Substitutions in a nanobody designed against the phosphocarrier protein HPr

The nanobody (VHH) covers a surface of HPr, a phosphocarrier protein from Bacillota, where a largely hydrophobic patch on the helices meets loops bearing histidines and acidic residues. None of these binders has been made or assayed; all structures and outcomes are computed.

Target sequence: MVEFTTTVGFEEGLHARPAAELVKVCQKALADIKIIKDDLEVNPKSILGILTLGAAHGDKIRILVNGSDENDVAKNLKAFFNK

Starting nanobody: QVQLVESGGGSVQAGGSLRLSCAASGTISGFDVVGWFRQAPGKEREGVAALFIEDGITYYADSVKGRFTVSLDNAKNTVYLQMNSLKPEDTALYYCAAFRWDPGRYGPKRLSIYWGQGTQVTVSA

This is the structural model for those sequences.
Amino acid sequence: MVEFTTTVGFEEGLHARPAAELVKVCQKALADIKIIKDDLEVNPKSILGILTLGAAHGDKIRILVNGSDENDVAKNLKAFFNK
Amino acid sequence: QVQLVESGGGSVQAGGSLRLSCAASGTISGFDVVGWFRQAPGKEREGVAALFIEDGITYYADSVKGRFTVSLDNAKNTVYLQMNSLKPEDTALYYCAAFRWDPGRYGPKRLSIYWGQGTQVTVSA
């Protein structure tokens, strides 16, 4: 299992286009993924999960990745949020 | 303030169809996303279908792809969920939801979510 934190750098937060892009990245993964903001945990393979997170620009989130491709998935997610 | 009222739930045998409706009291076009969630007893609420109002693009949970269709009738301020080929595992309380990102006065946009009260769908084997 890989766990890391990152900051939402998108001006619009995890809204519409960033949320749609994030779900595509997560849906390619074999690993199970969890994204946590405060005490709220969502499955980012669901666009509705991502949207309900309510993550705005500057918010910190925790990401947990557990599966056979967890290292590659974590690398891709770190790159996604470093924009 | 917007109120969302679901209807169309009920009991159906496996393989059957139902259409859920979600009527909004206000203008639905002012939202960014509308969609459906469900919660089965003893399980966490999960997103089922989403429709992005600006471009009409839809998204579905893997478990319902090809069987469920979300749509919007702007003139009636109503969101629909057409459910085909229903399975017992689709049994749940179904909620309509509407999402709006409101601009902050001095900060980033923040999410507002408006929920309906839910309508029960029961699928028997």

Numbering is sequential along each chain and follows no antibody scheme. Target residues, singly or in groups, carry the prefix HPr; all others belong to the nanobody.

In the starting model, V33 of CDR1, framework residue F37, A50 of CDR2, and F99 and I113 of CDR3 together cover HPr L48, L51 and T52. In CDR2, F52 and Y59 rest on HPr I47, with F52 also meeting HPr A16. CDR3 extends over the loops: W101 lies against HPr H15, L111 against HPr G54, and P108 and R110 against HPr A56. R110 also forms a salt bridge with HPr D59.

Mutant 1. F52L with K109Y is expected to improve binding over the starting design. The smaller leucine keeps HPr A16 but gives up HPr I47. Where K109 only grazed HPr A56, tyrosine lies against HPr E12, and its broad ring may offset both that loss and the loss of the R110 salt bridge. Both substitutions are carried forward, making this mutant the incumbent, or best design so far.

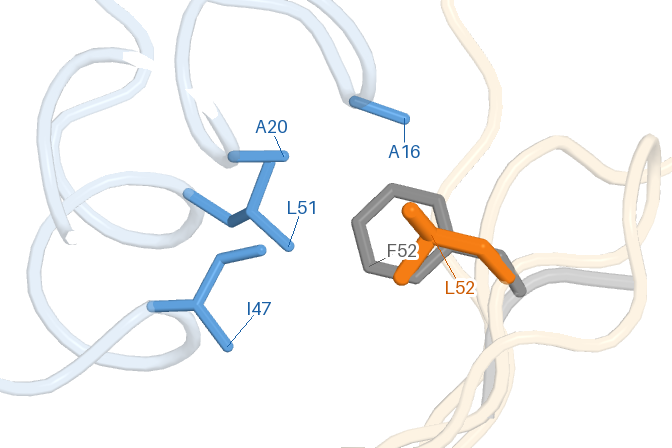
F52L beside HPr A16, A20, I47 and L51, with the old side chain in gray, the new one in orange and target residues in blue. Dashes in these pictures mark polar contacts in a single prediction; some don't hold up in repeat predictions, and the text doesn't count them.

Mutant 2. In silico, A50P, F99W, Y109V and I113T should sharply lower affinity for HPr. The replaced residues contacted HPr E12, L48, L51 and T52, but the mutant cannot be placed reliably, so its contacts are unknown. Proline may distort the backbone, or tryptophan may fit the hydrophobic patch poorly.

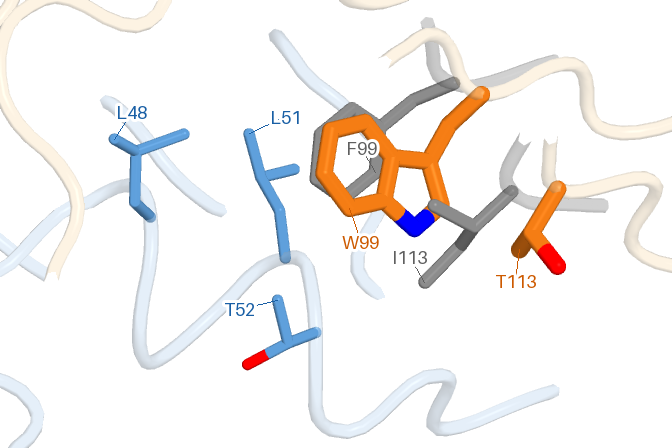
F99W and I113T, laid onto the incumbent's pose, with HPr L48, L51 and T52.

Mutant 3. L52F, R100E and P108I may render the nanobody less potent than the incumbent in predicted binding. Phenylalanine recovers HPr I47, but isoleucine only skims HPr E11, A56 and H57, whereas proline sat against the latter two. Position 100 has no stable contact with either charge. The looser loop contact or an indirect effect of the charge reversal could be responsible.

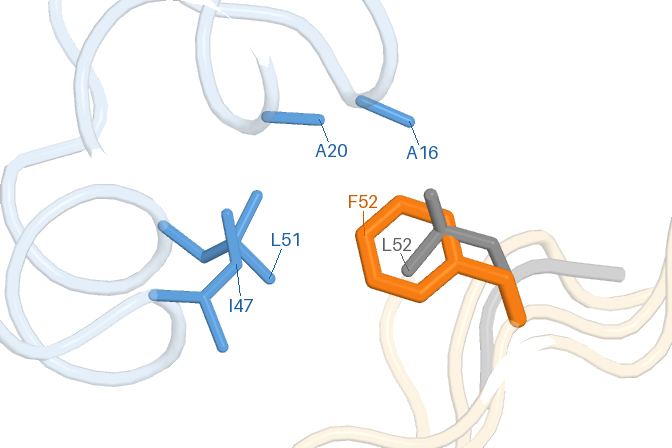
L52F with HPr A16, A20, I47 and L51.

Mutant 4. If L52V, F99L, Y109N and L111Y are made, predicted binding is likely to be much poorer. F99 spanned HPr L48, L51 and T52, while leucine reaches only HPr L51. V52 and N109 make only glancing contacts. Y111 leaves HPr G54 for HPr H15 and L51 and hydrogen-bonds to the HPr A16 backbone, apparently too little to repay the packing lost by three smaller side chains.

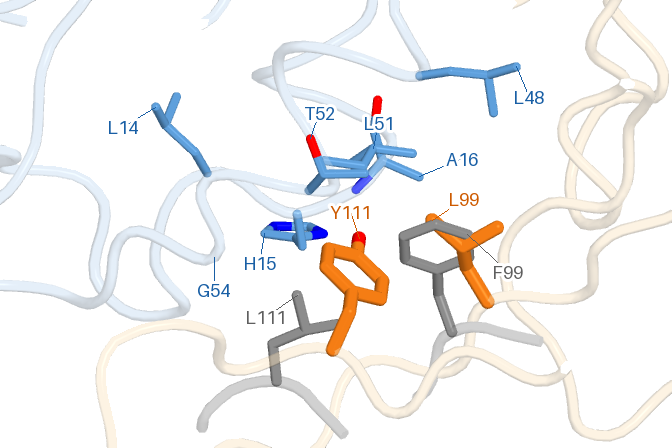
L111Y and F99L with HPr H15, A16, L48, L51, T52 and G54.

Mutant 5. A50L, L52A and Y59V are expected to weaken binding greatly. These CDR2 positions rested on HPr L48, A16 and I47, respectively, and no dependable complex emerges once they change. Crowding at position 50 and lost hydrophobic surface at the other two are plausible causes.

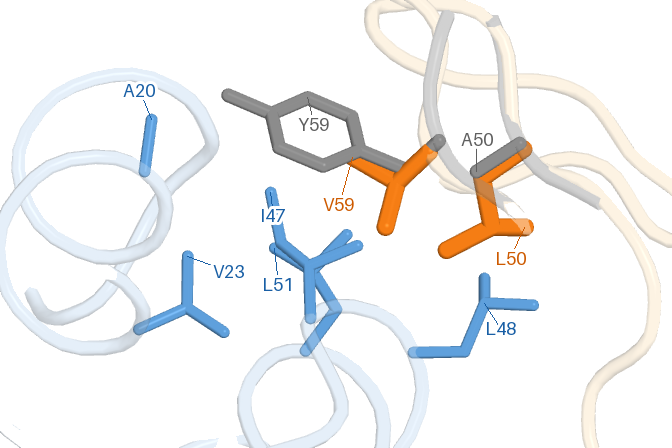
Y59V and A50L, laid onto the incumbent's pose, with HPr A20, V23, I47, L48 and L51.

Mutant 6. In silico, I53L, R100E, G104T and S112T should lower affinity. None of these positions touches the target consistently, before or after, so their own contacts do not explain the result. Elsewhere, D32 gains HPr H15, but W101 loses HPr L14 and P108 loses HPr A56 and H57, suggesting an indirect change in how CDR3 sits.

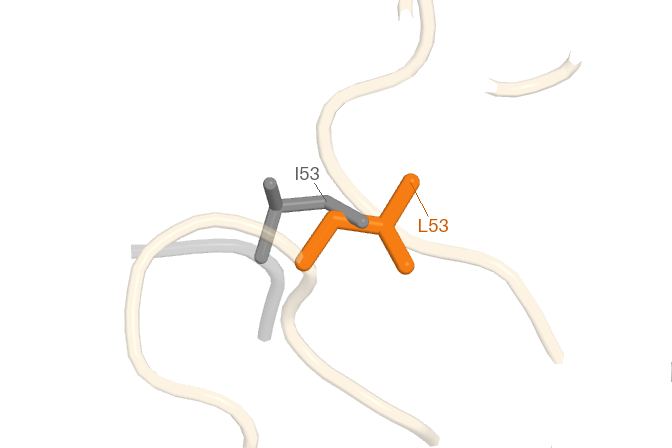
I53L, with no target residue near enough to be drawn.

Mutant 7. V33S, W101N, P108N and L111Q may, by prediction, make the nanobody a far less potent binder. S33 retains little of valine's contact with HPr L51, and N108 leaves HPr A56 and H57. N101 hydrogen-bonds to HPr H15 but loses HPr L14, while Q111 moves from HPr G54 to HPr H15. The nanobody shifts, and F99 loses HPr L48. These polar side chains seem poor replacements for nonpolar packing.

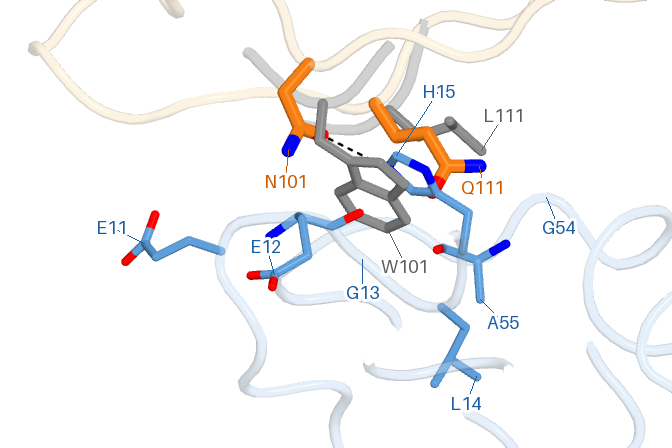
W101N and L111Q near HPr L14, H15 and G54, with the incumbent laid onto the mutant's pose.

Mutant 8. With L52Y, Y59K and F99W, modelled binding is likely to be far poorer. The original side chains covered HPr A16, I47, L48, L51 and T52, and the mutant has no trustworthy placement. Added bulk and a new charge may be hard to accommodate on this mostly nonpolar surface.

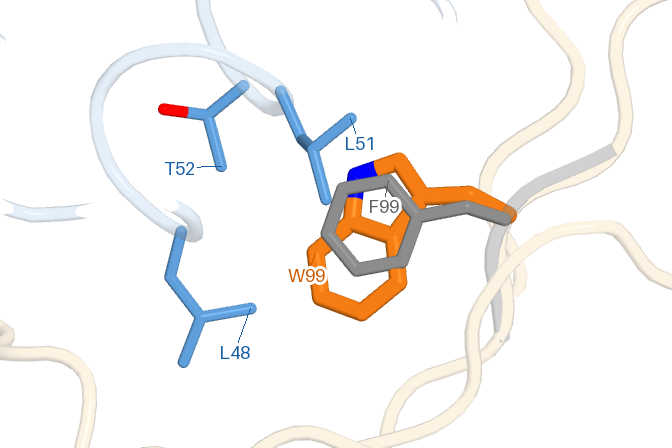
F99W, laid onto the incumbent's pose, with HPr L48, L51 and T52.

Mutant 9. D32E, L52F, P103R and Y106S are expected to improve binding. D32 had no lasting contact, whereas glutamate, one methylene longer, lies against HPr H15 and A16 and hydrogen-bonds to the histidine and to the alanine's backbone, despite the like charge of nearby HPr E12. F52 extends its position's coverage from HPr A16 to HPr A20, I47 and L51. R110 regains its salt bridge, although P108 loses HPr H57 and I113 loosens from HPr T52. Positions 103 and 106 stay clear of the target, so E32 and F52 are the likelier contributors, but neither is isolated. This mutant becomes the incumbent.

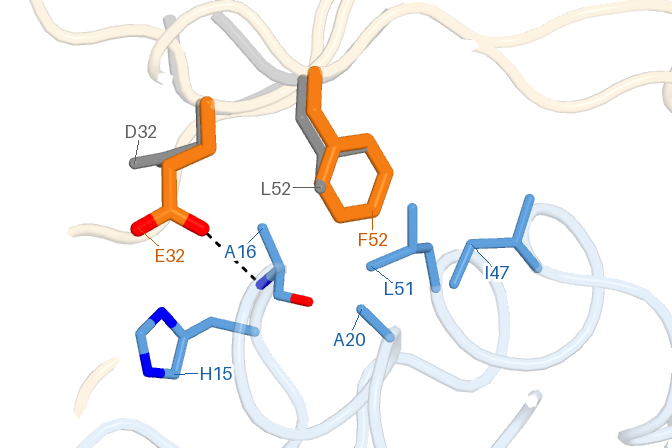
L52F and D32E with HPr H15, A16, A20, I47 and L51.

Mutant 10. In silico, F99W with Y109H should lower affinity substantially. Tryptophan keeps HPr L51 and hydrogen-bonds to its backbone, but surrenders HPr L48 and T52; F37 also loses HPr L48. H109 merely brushes HPr E12, where tyrosine packed. A new salt bridge from R103 to HPr E12 does not appear to compensate.

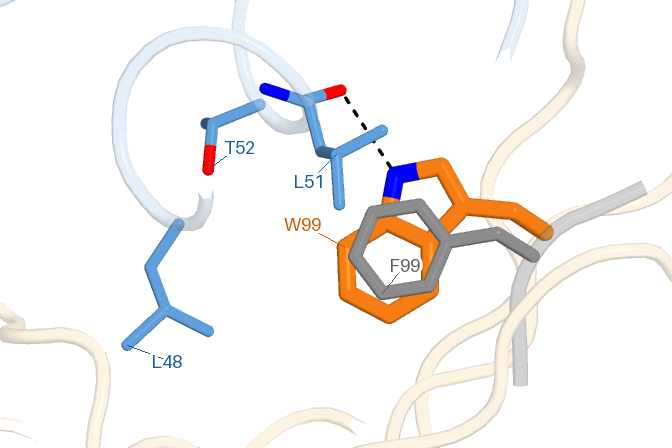
F99W with HPr L48, L51 and T52.

Mutant 11. E32D, Y109K and R110S may leave the nanobody much less potent in computed binding. Aspartate still bonds to HPr H15 but no longer reaches HPr A16. K109 fails to engage HPr E12 despite its complementary charge, and S110 forfeits both HPr A56 and the salt bridge to HPr D59. Together these losses probably outweigh the packing gained by Y59 and I113.

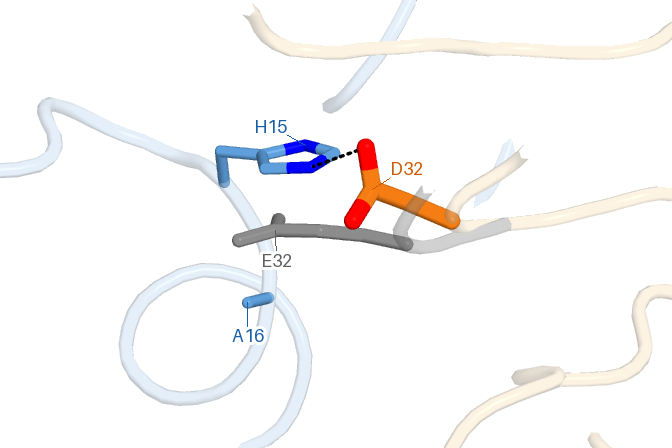
E32D with HPr H15 and A16.

Mutant 12. If E32D, F52L, W101H and P108S are made, predicted binding is likely to be much poorer. D32 loses both of glutamate's hydrogen bonds, L52 holds only HPr I47, and S108 lets go of HPr A56. H101 adds a hydrogen bond to HPr H15, but the R110 salt bridge and the contact of L111 with HPr G54 disappear. The interface thus thins across all three CDRs.

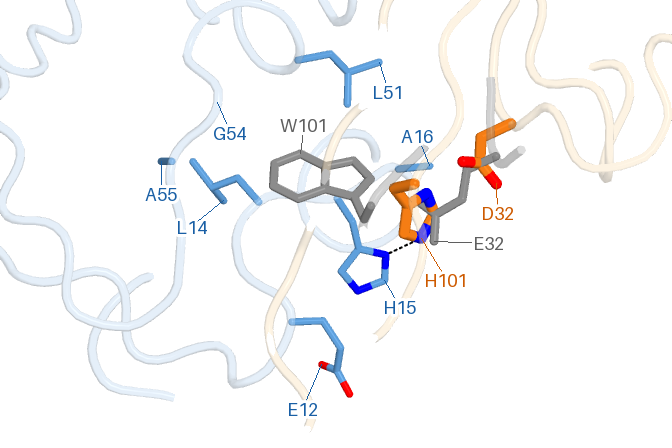
W101H and E32D with HPr E12, L14, H15, A16 and L51.

Mutant 13. F52W, R110E and I113V are expected to weaken binding. Tryptophan hydrogen-bonds to the backbone of HPr H15 and A16 but loses HPr L51. E110 cannot pair with the acidic HPr D59, and V113 drops a marginal contact with HPr T52. The nanobody shifts, gaining contacts with HPr R17, V23 and Q27 while E32 parts from HPr A16, so the new bonds seem to come at the expense of existing ones.

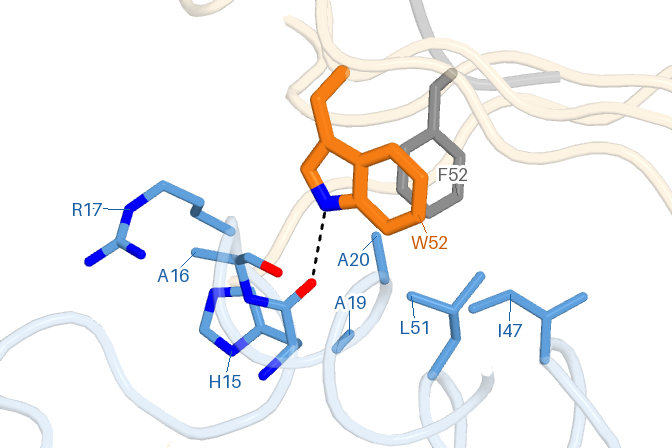
F52W with HPr H15, A16, R17, A20, I47 and L51.

Mutant 14. In silico, Y109N with I113Y should greatly reduce affinity. Asparagine scarcely reaches HPr E12, while Y113 packs more fully against HPr T52 than isoleucine did. Other contacts rearrange: W101 gains HPr E12, L111 moves from HPr G54 to HPr L51, and F52 loses HPr L51. A ring at position 113 apparently cannot stand in for one at 109, and may itself be disruptive.

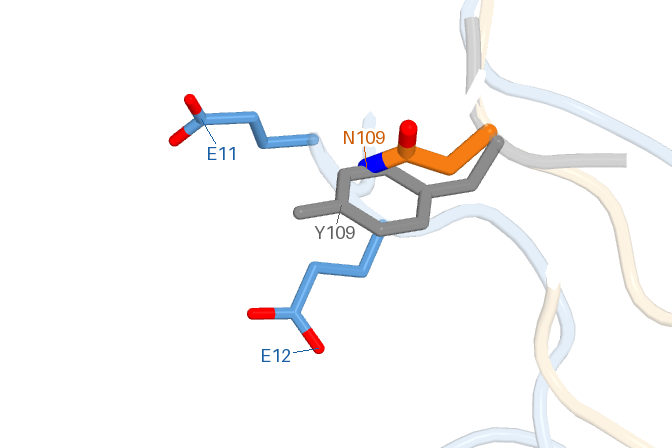
Y109N with HPr E11 and E12.

Mutant 15. F52L, I53L and P108I may render the nanobody more potent than the incumbent in predicted binding. L52 keeps HPr A16 and I47 but releases HPr A20 and L51, position 53 stays off the target, and I108 trades HPr A56 for HPr H57. The R110 salt bridge is lost. These contacts do not readily explain the gain, and the presence of P108I in mutant 3 and I53L in mutant 6 suggests that accompanying residues matter. All three substitutions enter the new incumbent.

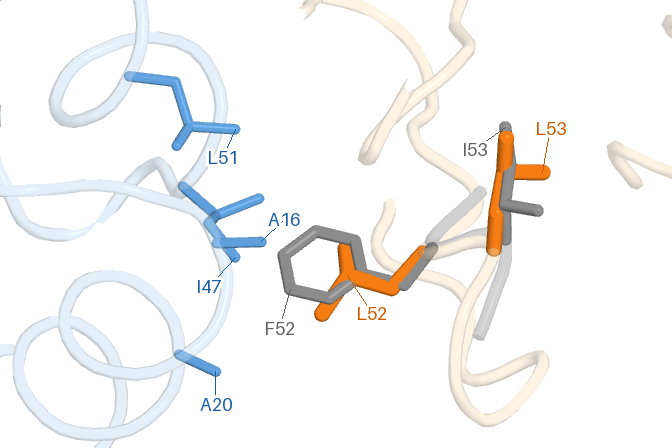
F52L and I53L with HPr A16, A20, I47 and L51.

Mutant 16. With E32Q, E54W, I108L and Y109R, computed binding is likely to be far poorer. Glutamine stays against HPr A16 without either of glutamate's hydrogen bonds. In CDR2, W54 exchanges a salt bridge to HPr R17 for packing on HPr A16, R17 and A20, and L52 loses HPr A16. L108 leaves HPr H57. R109 gains a salt bridge to HPr E12, which seemingly cannot make up for these losses.

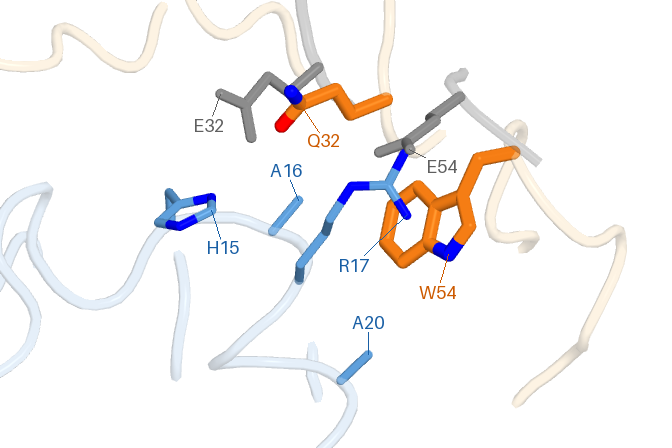
E32Q and E54W with HPr H15, A16, R17 and A20.

Mutant 17. L52G with I108T is expected to weaken binding severely. Glycine has no side chain to cover HPr A16 and I47, and the smaller, more polar threonine does not hold HPr H57. The salt bridge from E54 to HPr R17 also breaks, perhaps because glycine loosens CDR2.

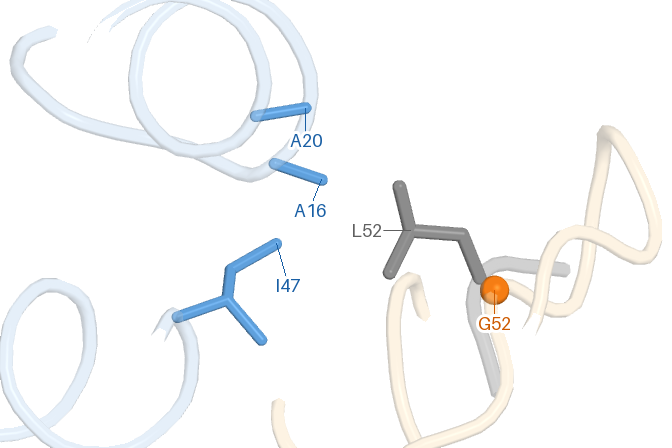
L52G with HPr A16, A20 and I47.

Mutant 15 is the best design overall, with a confidently modelled interface and far better predicted binding than the start. It carries D32E, F52L, I53L, P103R, Y106S, P108I and K109Y.

Final nanobody: QVQLVESGGGSVQAGGSLRLSCAASGTISGFEVVGWFRQAPGKEREGVAALLLEDGITYYADSVKGRFTVSLDNAKNTVYLQMNSLKPEDTALYYCAAFRWDRGRSGIYRLSIYWGQGTQVTVSA

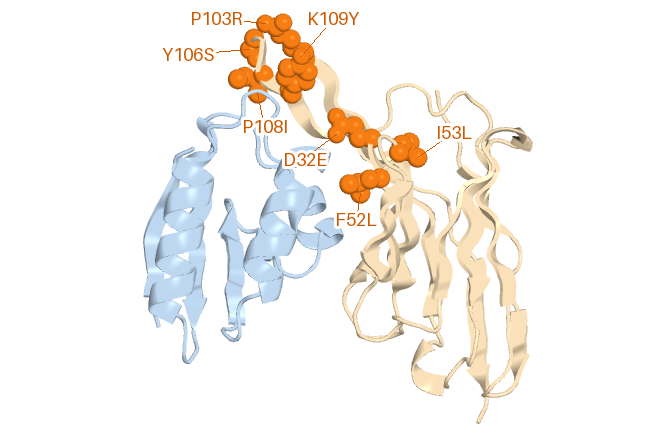
The final complex, with HPr in pale blue, the nanobody in pale orange and side chains that differ from the start as orange spheres.

Because every mutant combines substitutions, preferences at single positions are inferences. The predictions favor a closely fitted hydrophobic cover for HPr L48, L51 and T52, supplied by V33, F37, A50 and F99. Every mutant with leucine or tryptophan at position 99 fares much worse. Alongside, they favor Y59 on HPr V23 and I47, and leucine or phenylalanine at position 52 on HPr A16 and I47; smaller residues, tyrosine and tryptophan appear at 52 only in poorer designs.

Around this core, the predictions favor glutamate at position 32, long enough to bond with both HPr H15 and the HPr A16 backbone, and E54 paired with HPr R17. Over the loops they favor broad or nonpolar side chains: W101 on HPr H15, Y109 on HPr E12, L111 on HPr G54, and isoleucine or proline at 108, depending on context, near HPr A56 and H57. The salt bridge to HPr D59 appears dispensable. They disfavor shrinking these packing residues, replacing them with small polar ones, or giving up their coverage for an isolated hydrogen bond or charge pair.